Target: Ubiquitin-like domain-containing protein

Target sequence: MAEVYVVRVTVGNNVQKETKDVPSTETLRTTLENANIDYTRGITTLDGSSLKAGDMDKTYAELGITGRTFLLNVVKADNA

Starting minibinder: QQQQQQELLLQFFRVSLQFMEWLFENNDDDEDRRLLRRTLRGMTRRFEEEGGGDEEIRRVFQEFLEMVERRLA

Co-folded model of the target and the binder:
Amino acid sequence: MAEVYVVRVTVGNNVQKETKDVPSTETLRTTLENANIDYTRGITTLDGSSLKAGDMDKTYAELGITGRTFLLNVVKADNA
Amino acid sequence: QQQQQQELLLQFFRVSLQFMEWLFENNDDDEDRRLLRRTLRGMTRRFEEEGGGDEEIRRVFQEFLEMVERRLA
């Protein structure tokens, strides 16, 4: 029996932000894509900590996230 | 190039503060407070390891601490 539960995630960047309820089987990448966040720029953090390279393709369940979480992309200002 | 890395770090603190302020304006339950405490610990560690020598980062981090104190009082 699958361990599917709802995670409340606040997702965004320095321009936009939203809080949404997603299934625990959704990947972090899908959450960012659905929020129209360009995660190929800068770094992505989870609850204030940098993500490991492979974590973007893990689900919330695989990461052990069971409650509210905070998914933030920070853009590097190297050419502006 | 160190200046670019410091600018990214400053942006991290600024955006994190803005998001946490926004979060508390829209949510105010026990799970929000637990998230704030986890984020505070992560940001504090990052600040002590990388940000303590930059005046602007120290100012933003201090604003974050003050916001946390008000919400968790």
């Amino acid at each position: 029996m699958a361990e599917v539960y709802v995670v409340r995630v606040t997702v965004g960047n320095n321009v936009q932000k939203e809080t949404k309820d997603v299934p625990s089987t959704e990947t972090l990448r899908t959450t960012l894509e659905n929020a129209n966040i360009d995660y190929t720029r800068g770094i992505t953090t989870l609850d204030g900590s940098s993500l490991k390279a492979g974590d973007m393709d893990k689900t919330y369940a695989e990461l052990g996230i069971t409650g509210r979480t905070f998914l933030l992309n920070v853009v590097k200002a190297d050419n502006a | 190039q160190q200046q670019q890395q410091q600018e990214l770090l400053l942006q991290f603190f600024r955006v994190s503060l803005q998001f946490m302020e926004w979060l508390f304006e829209n949510n105010d339950d026990d799970e929000d407070r637990r998230l704030l405490r986890r984020t505070l610990r992560g940001m504090t560690r990052r600040f002590e390891e990388e940000g303590g020598g930059d005046e602007e980062i120290r100012r933003v981090f201090q604003e974050f601490l003050e916001m946390v104190e008000r919400r968790l009082a």

All structures and binding effects described here are computed predictions, and none has been measured.

## Mutant 1

Problem: The starting binder is the first parent sequence. Its Phe19 lies against target Gly12, Asn13, Lys17, Phe70 and Leu72, and its Asp32 forms a salt bridge with target Arg68. What follows from changing phenylalanine 19 to glutamate and aspartate 32 to alanine?

Solution: The mutant is predicted to bind worse and is dropped. The model cannot place it reliably. Putting a charge on a largely nonpolar patch, removing the salt bridge, or both could be responsible.

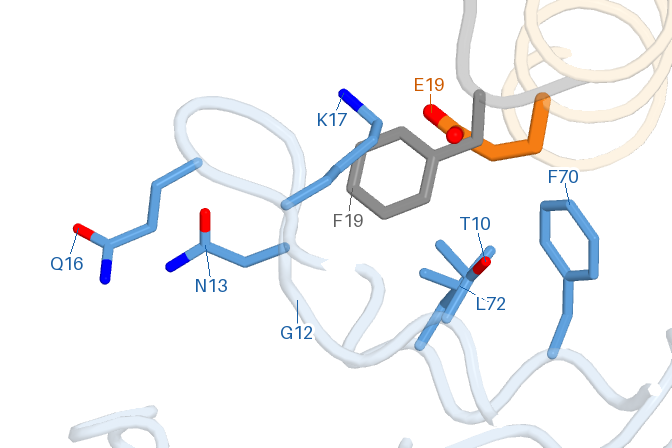
Phenylalanine 19 to glutamate near target Lys17, Phe70 and Leu72, with the old side chain gray, the new orange and the target blue. These views use one predicted model apiece and draw its polar contacts as dashes; the text follows the consensus of the predictions, so the two can differ.

## Mutant 2

Problem: Binder Asn26 has no lasting contact with the target. Does asparagine 26 to glutamine matter?

Solution: The modelled interface improves, and this becomes the parent sequence. Gln26 makes no lasting contact either, though binder Thr39 now meets target Asp47. Glutamine suits helices better than asparagine, so it may steady the first helix.

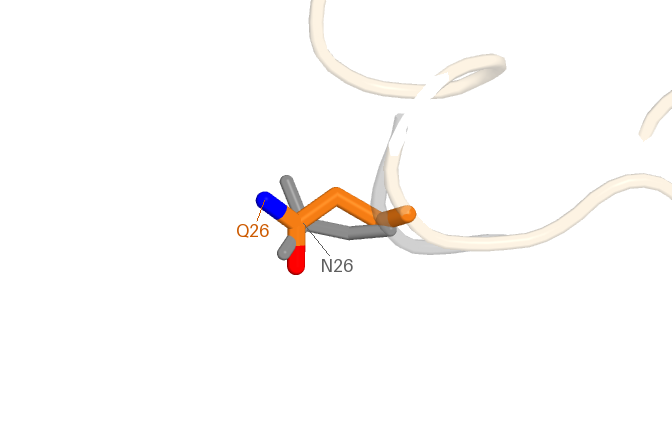
Asparagine 26 to glutamine, with no target residue close enough to draw.

## Mutant 3

Problem: Binder Gln11 grazes target Asn14, Val74, Val75 and Ala77, while Phe19 occupies the patch around target Phe70. How do glutamine 11 to threonine and phenylalanine 19 to glutamate fare?

Solution: They come out behind in the prediction and are discarded. Again no dependable pose emerges. Glu19 is common to both setbacks, making it the likelier cause.

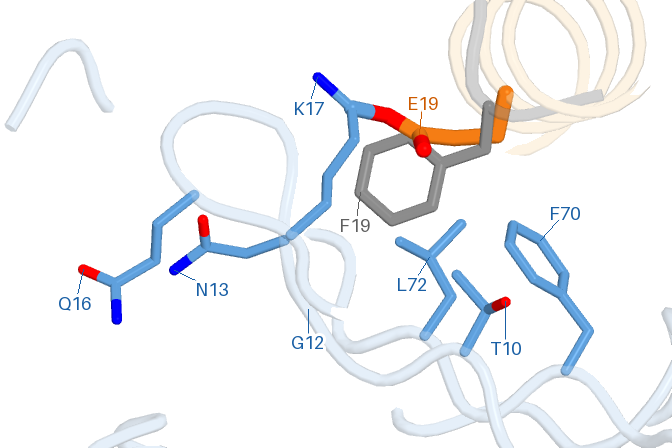
Phenylalanine 19 to glutamate beside target Gly12, Lys17 and Phe70.

## Mutant 4

Problem: Binder Phe12 rests on target Thr45, Gly48 and Val74, and Met43 brushes target Gly48. What about phenylalanine 12 to arginine with methionine 43 to leucine?

Solution: By the model, this mutant is far less likely to bind, so the parent sequence stays. Its placement is uncertain. Burying arginine's charge on an uncharged surface is plausibly costlier than the mild edit at 43.

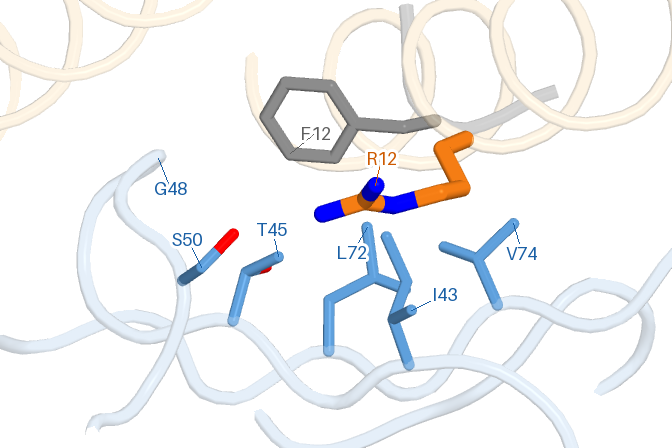
Phenylalanine 12 to arginine, overlaid on the parent's pose near target Thr45, Gly48 and Val74.

## Mutant 5

Problem: Binder Ser16 only skims target Phe70 and Leu72, which Phe19 covers. What comes of serine 16 to glutamine and phenylalanine 19 to tryptophan?

Solution: The mutant is expected to be a stronger binder, and both edits are kept. Gln16 settles against target Leu72. Trp19 gives up target Asn13 but adds Thr10, Val11 and Leu71. The larger ring probably covers these strands more fully, though either edit may contribute.

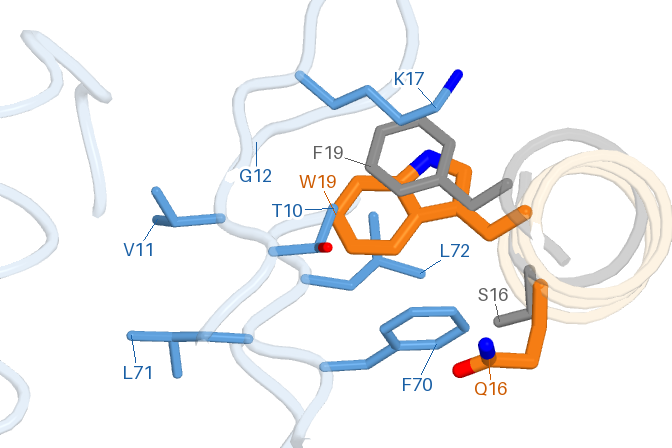
Serine 16 to glutamine and phenylalanine 19 to tryptophan by target Thr10, Val11, Phe70 and Leu72.

## Mutant 6

Problem: Binder Arg46 hydrogen-bonds to target Ser50, while Glu66 has no steady partner on the target. What happens with arginine 46 to isoleucine and glutamate 66 to arginine?

Solution: The pair comes out ahead in the prediction and is carried forward. Ile46 merely grazes target Gly48 and Ser50, and Arg66 holds no contact. The hydrogen bond seems dispensable, but the contacts leave the gain unexplained.

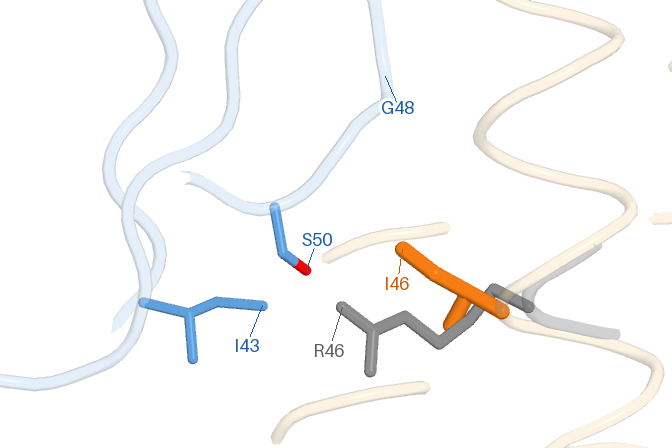
Arginine 46 to isoleucine near target Ile43, Gly48 and Ser50.

## Mutant 7

Problem: Binder Leu8 sits against target Ile43, Val74, Val75 and Lys76, and Met20 against target Phe70. How does the model judge leucine 8 to histidine with methionine 20 to glutamine?

Solution: The modelled interface deteriorates sharply, and neither edit stays. His8 hydrogen-bonds to the backbone of target Val74 but loses Val75. Gln20 still meets target Phe70, while binder Phe12 loses target Leu72. Polar groups likely make poor cover for these greasy surfaces.

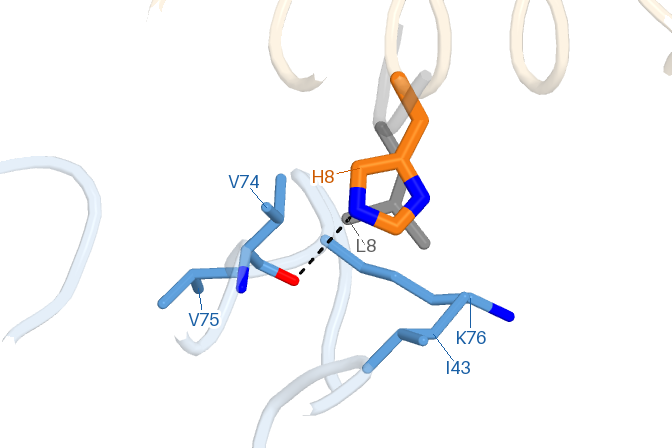
Leucine 8 to histidine among target Ile43, Val74, Val75 and Lys76.

## Mutant 8

Problem: Binder Phe12 touches target Thr45, Gly48, Leu72 and Val74, and Asp32 now only brushes target Arg68. What do phenylalanine 12 to leucine and aspartate 32 to serine do?

Solution: Predicted to bind better, this mutant becomes the parent sequence. Leu12 retains those contacts except Gly48, Ser32 has no steady partner, and binder Leu8 loses target Val74. Leucine apparently supplies enough nonpolar surface, although the contacts do not explain the gain.

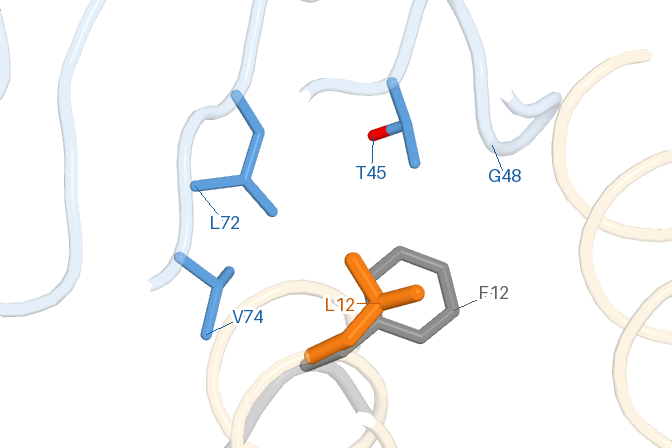
Phenylalanine 12 to leucine beside target Thr45, Leu72 and Val74.

## Mutant 9

Problem: Binder Leu36 makes no stable target contact. Will leucine 36 to valine register?

Solution: The mutant is expected to be a weaker binder and is set aside. Val36 also lacks target contact. Binder Gln11 gains a hydrogen bond to target Asn14, while binder Trp22 loses target Phe70. Valine, smaller and less suited to helices, may unsettle the binder's fold.

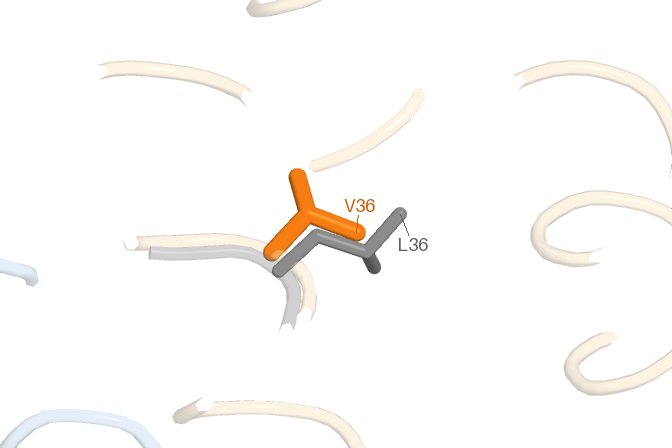
Leucine 36 to valine, with no target residue within drawing range.

## Mutant 10

Problem: Binder Gln11 skims target Asn14, Val74 and Val75, and Leu12 lies on target Thr45, Leu72 and Val74. What results from glutamine 11 to glutamate and leucine 12 to phenylalanine?

Solution: Predicted binding is about the same, so the parent sequence stands. Glu11 hydrogen-bonds to target Asn14 and meets Val74, Phe12 adds target Gly48, and binder Leu8 regains target Val74. Extra contacts need not improve a prediction.

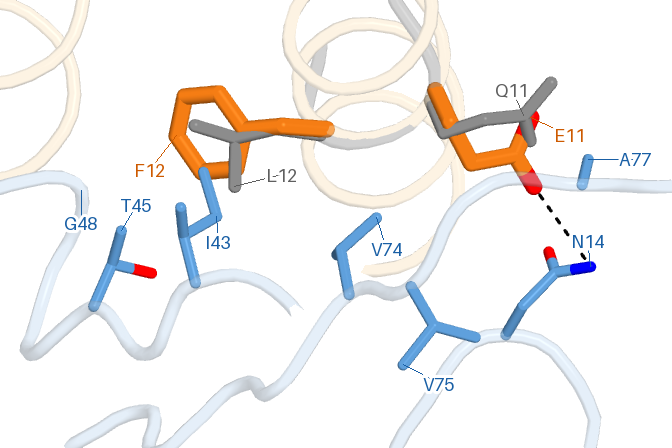
Glutamine 11 to glutamate and leucine 12 to phenylalanine near target Asn14, Thr45 and Val74.

## Mutant 11

Problem: In the binder's loops, Gln1 has no steady target contact and Asn27 grazes target Arg68. What about glutamine 1 to serine with asparagine 27 to glutamate?

Solution: The model finds this mutant more likely to bind, and both edits are adopted. Glu27 lies against target Arg68 and forms a salt bridge with it, while binder Leu8 recovers target Val74. Since Ser1 holds no contact, the charge pairing is the likelier explanation.

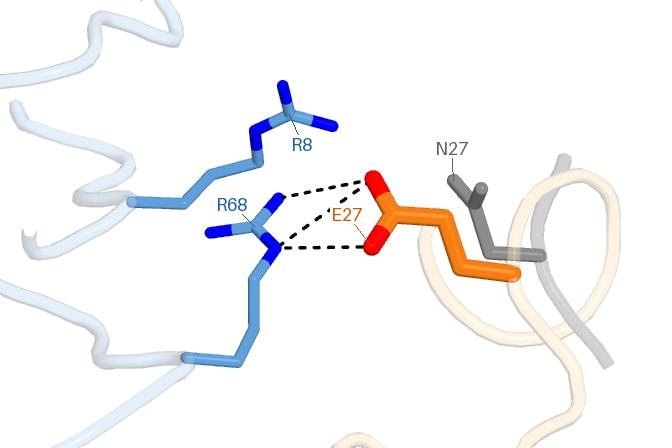
Asparagine 27 to glutamate near target Arg8 and Arg68.

## Mutant 12

Problem: Binder Leu12 now contacts target Thr45 and Val74, while Glu50 has no lasting contact. How do leucine 12 to phenylalanine and glutamate 50 to glutamine compare?

Solution: The prediction hardly moves, and the parent sequence remains. Phe12 adds target Ile43, Gly48 and Leu72, and Gln50 gains nothing. Position 12 seems to accept either hydrophobic side chain.

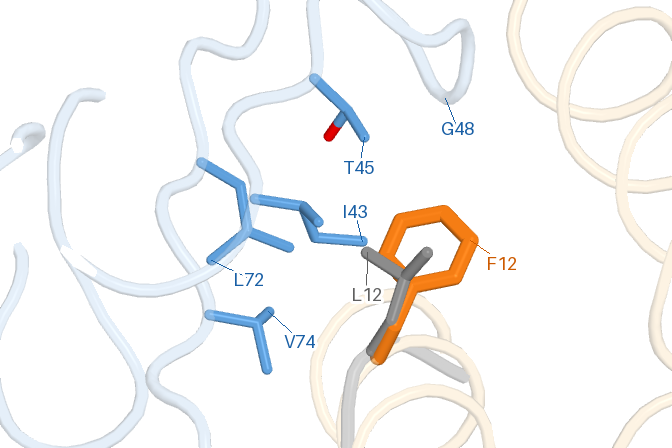
Leucine 12 to phenylalanine among target Ile43, Thr45, Gly48, Leu72 and Val74.

## Mutant 13

Problem: Binder Leu12 meets target Thr45 and Val74, and Trp19 spans target Thr10 to Gly12, Lys17, and Phe70 to Leu72. What follows from leucine 12 to phenylalanine with tryptophan 19 to asparagine?

Solution: The mutant falls far behind in the prediction and is dropped. Asn19 keeps only target Lys17, Phe70 and Leu72, and Phe12 trades target Val74 for Gly48. Binder Gln16 shifts from target Leu72 to a hydrogen bond with Thr45, and binder Glu27 loses its packing against target Arg68. With Phe12 tolerated before, the missing tryptophan ring is the probable cause.

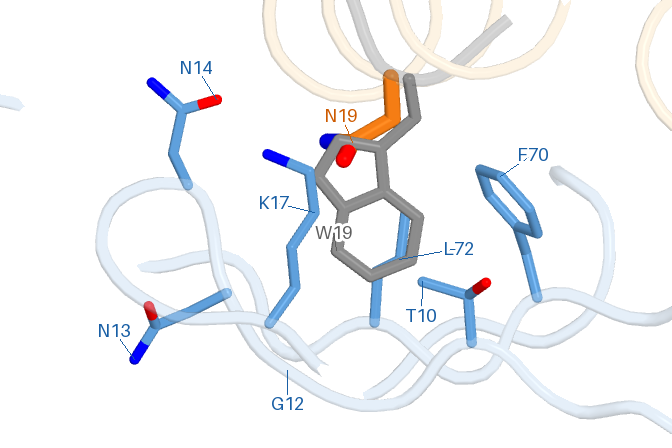
Tryptophan 19 to asparagine near target Lys17, Phe70 and Leu72.

## Mutant 14

Problem: Binder Glu31 brushes target Gly67 and Arg68, and Ile46 skims target Thr45, Gly48 and Ser50. Do glutamate 31 to aspartate and isoleucine 46 to lysine change anything?

Solution: The modelled interface is about as good as before, and the edits are not kept. Asp31 meets target Gly67 and Lys46 hydrogen-bonds to target Ser50, while binder Glu27 stops resting against target Arg68. These edge positions appear tolerant.

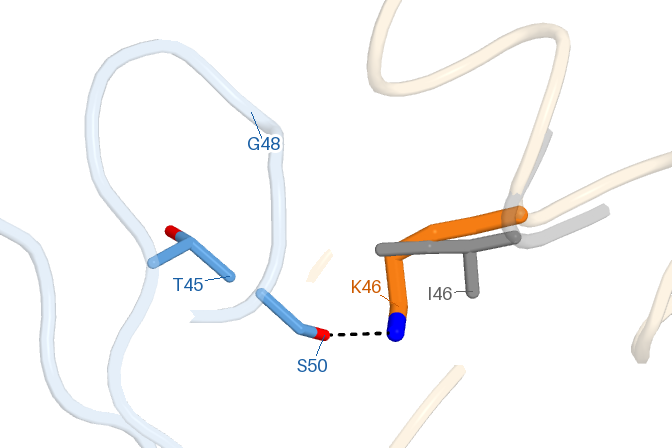
Isoleucine 46 to lysine beside target Thr45, Gly48 and Ser50.

## Mutant 15

Problem: Binder Gln16 rests on target Leu72, and Leu23 on target Phe70. What comes of glutamine 16 to arginine and leucine 23 to isoleucine?

Solution: A much weaker binder is expected, so the parent sequence holds. Arg16 adds target Asp47, Gly48 and a hydrogen bond to Thr45. Ile23 adds target Arg68, to which binder Ser32 now hydrogen-bonds. However, binder Val15, Glu27 and Thr39 lose their packing against target Asn14, Arg68 and Asp47, respectively. Arginine's bulk or isoleucine's branching may disturb the fit.

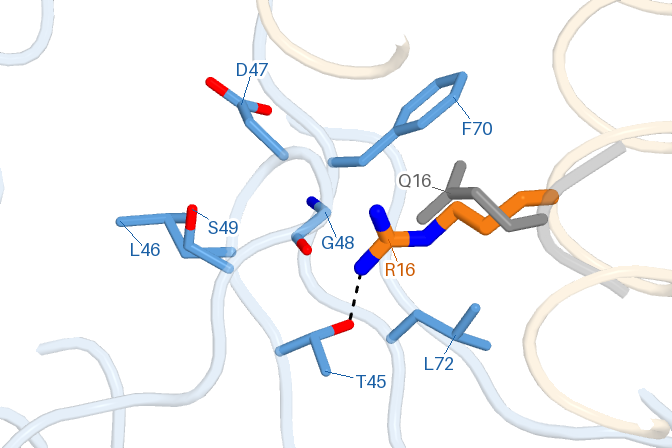
Glutamine 16 to arginine near target Thr45, Asp47, Gly48 and Leu72.

## Mutant 16

Problem: Binder Trp19 covers the strands around target Gly12 and Phe70, and Leu35 lies against target Asp47, Arg68, Thr69 and Phe70. How do tryptophan 19 to phenylalanine and leucine 35 to arginine fare?

Solution: The mutant is predicted to bind far worse and is discarded. Phe19 loses target Thr10, Val11 and Leu71, and Arg35 loses target Phe70. New contacts from binder Gln4, Leu23 and Asp29, to target Lys76, Thr10 and Arg68 respectively, do not compensate. Reduced nonpolar cover and a positive charge beside target Arg68 may both hurt.

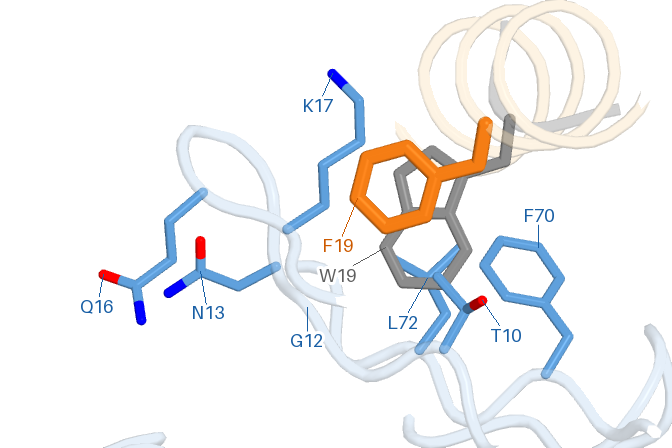
Tryptophan 19 to phenylalanine near target Gly12, Lys17, Phe70 and Leu72.

## What the target wants

The best design is mutant 11, which carries the edits of mutants 2, 5, 6 and 8 and is predicted, with a confidently modelled interface, to bind far better than the start.

Final sequence: SQQQQQELLLQLFRVQLQWMEWLFEQEDDDESRRLLRRTLRGMTRIFEEEGGGDEEIRRVFQEFLRMVERRLA

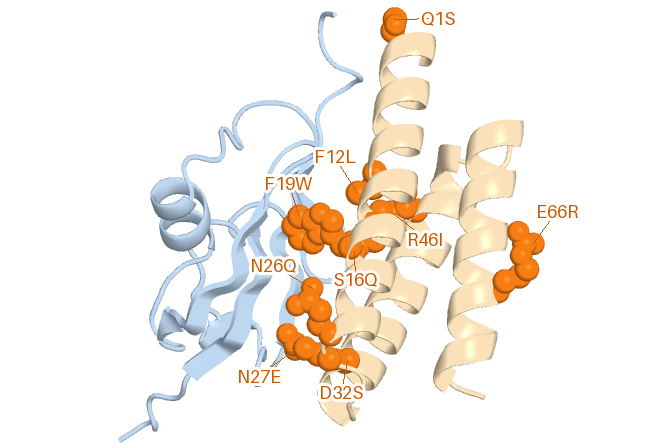
The final complex, with the target pale blue, the binder pale orange and side chains that differ from the start as orange spheres.

The predictions favor hydrophobic cover of the target's strands. That means a large aromatic at binder position 19, preferably tryptophan, with Met20, Leu23 and Leu35 around target Phe70. Binder Leu8, Val15 and either leucine or phenylalanine at 12 cover the region around target Val74, and Gln16 fits against target Leu72. At the rim, binder Glu27 and Arg38 pair with the opposite charges of target Arg68 and Asp47. Away from the contacts, the helix-friendly Gln26 and Leu36 are preferred.

The predictions disfavor charged or polar replacements at binder positions 8, 12, 19, 20 and 35, and the pairing of Arg16 with Ile23, although all were tested as paired edits. New hydrogen bonds do not appear to repay lost hydrophobic packing.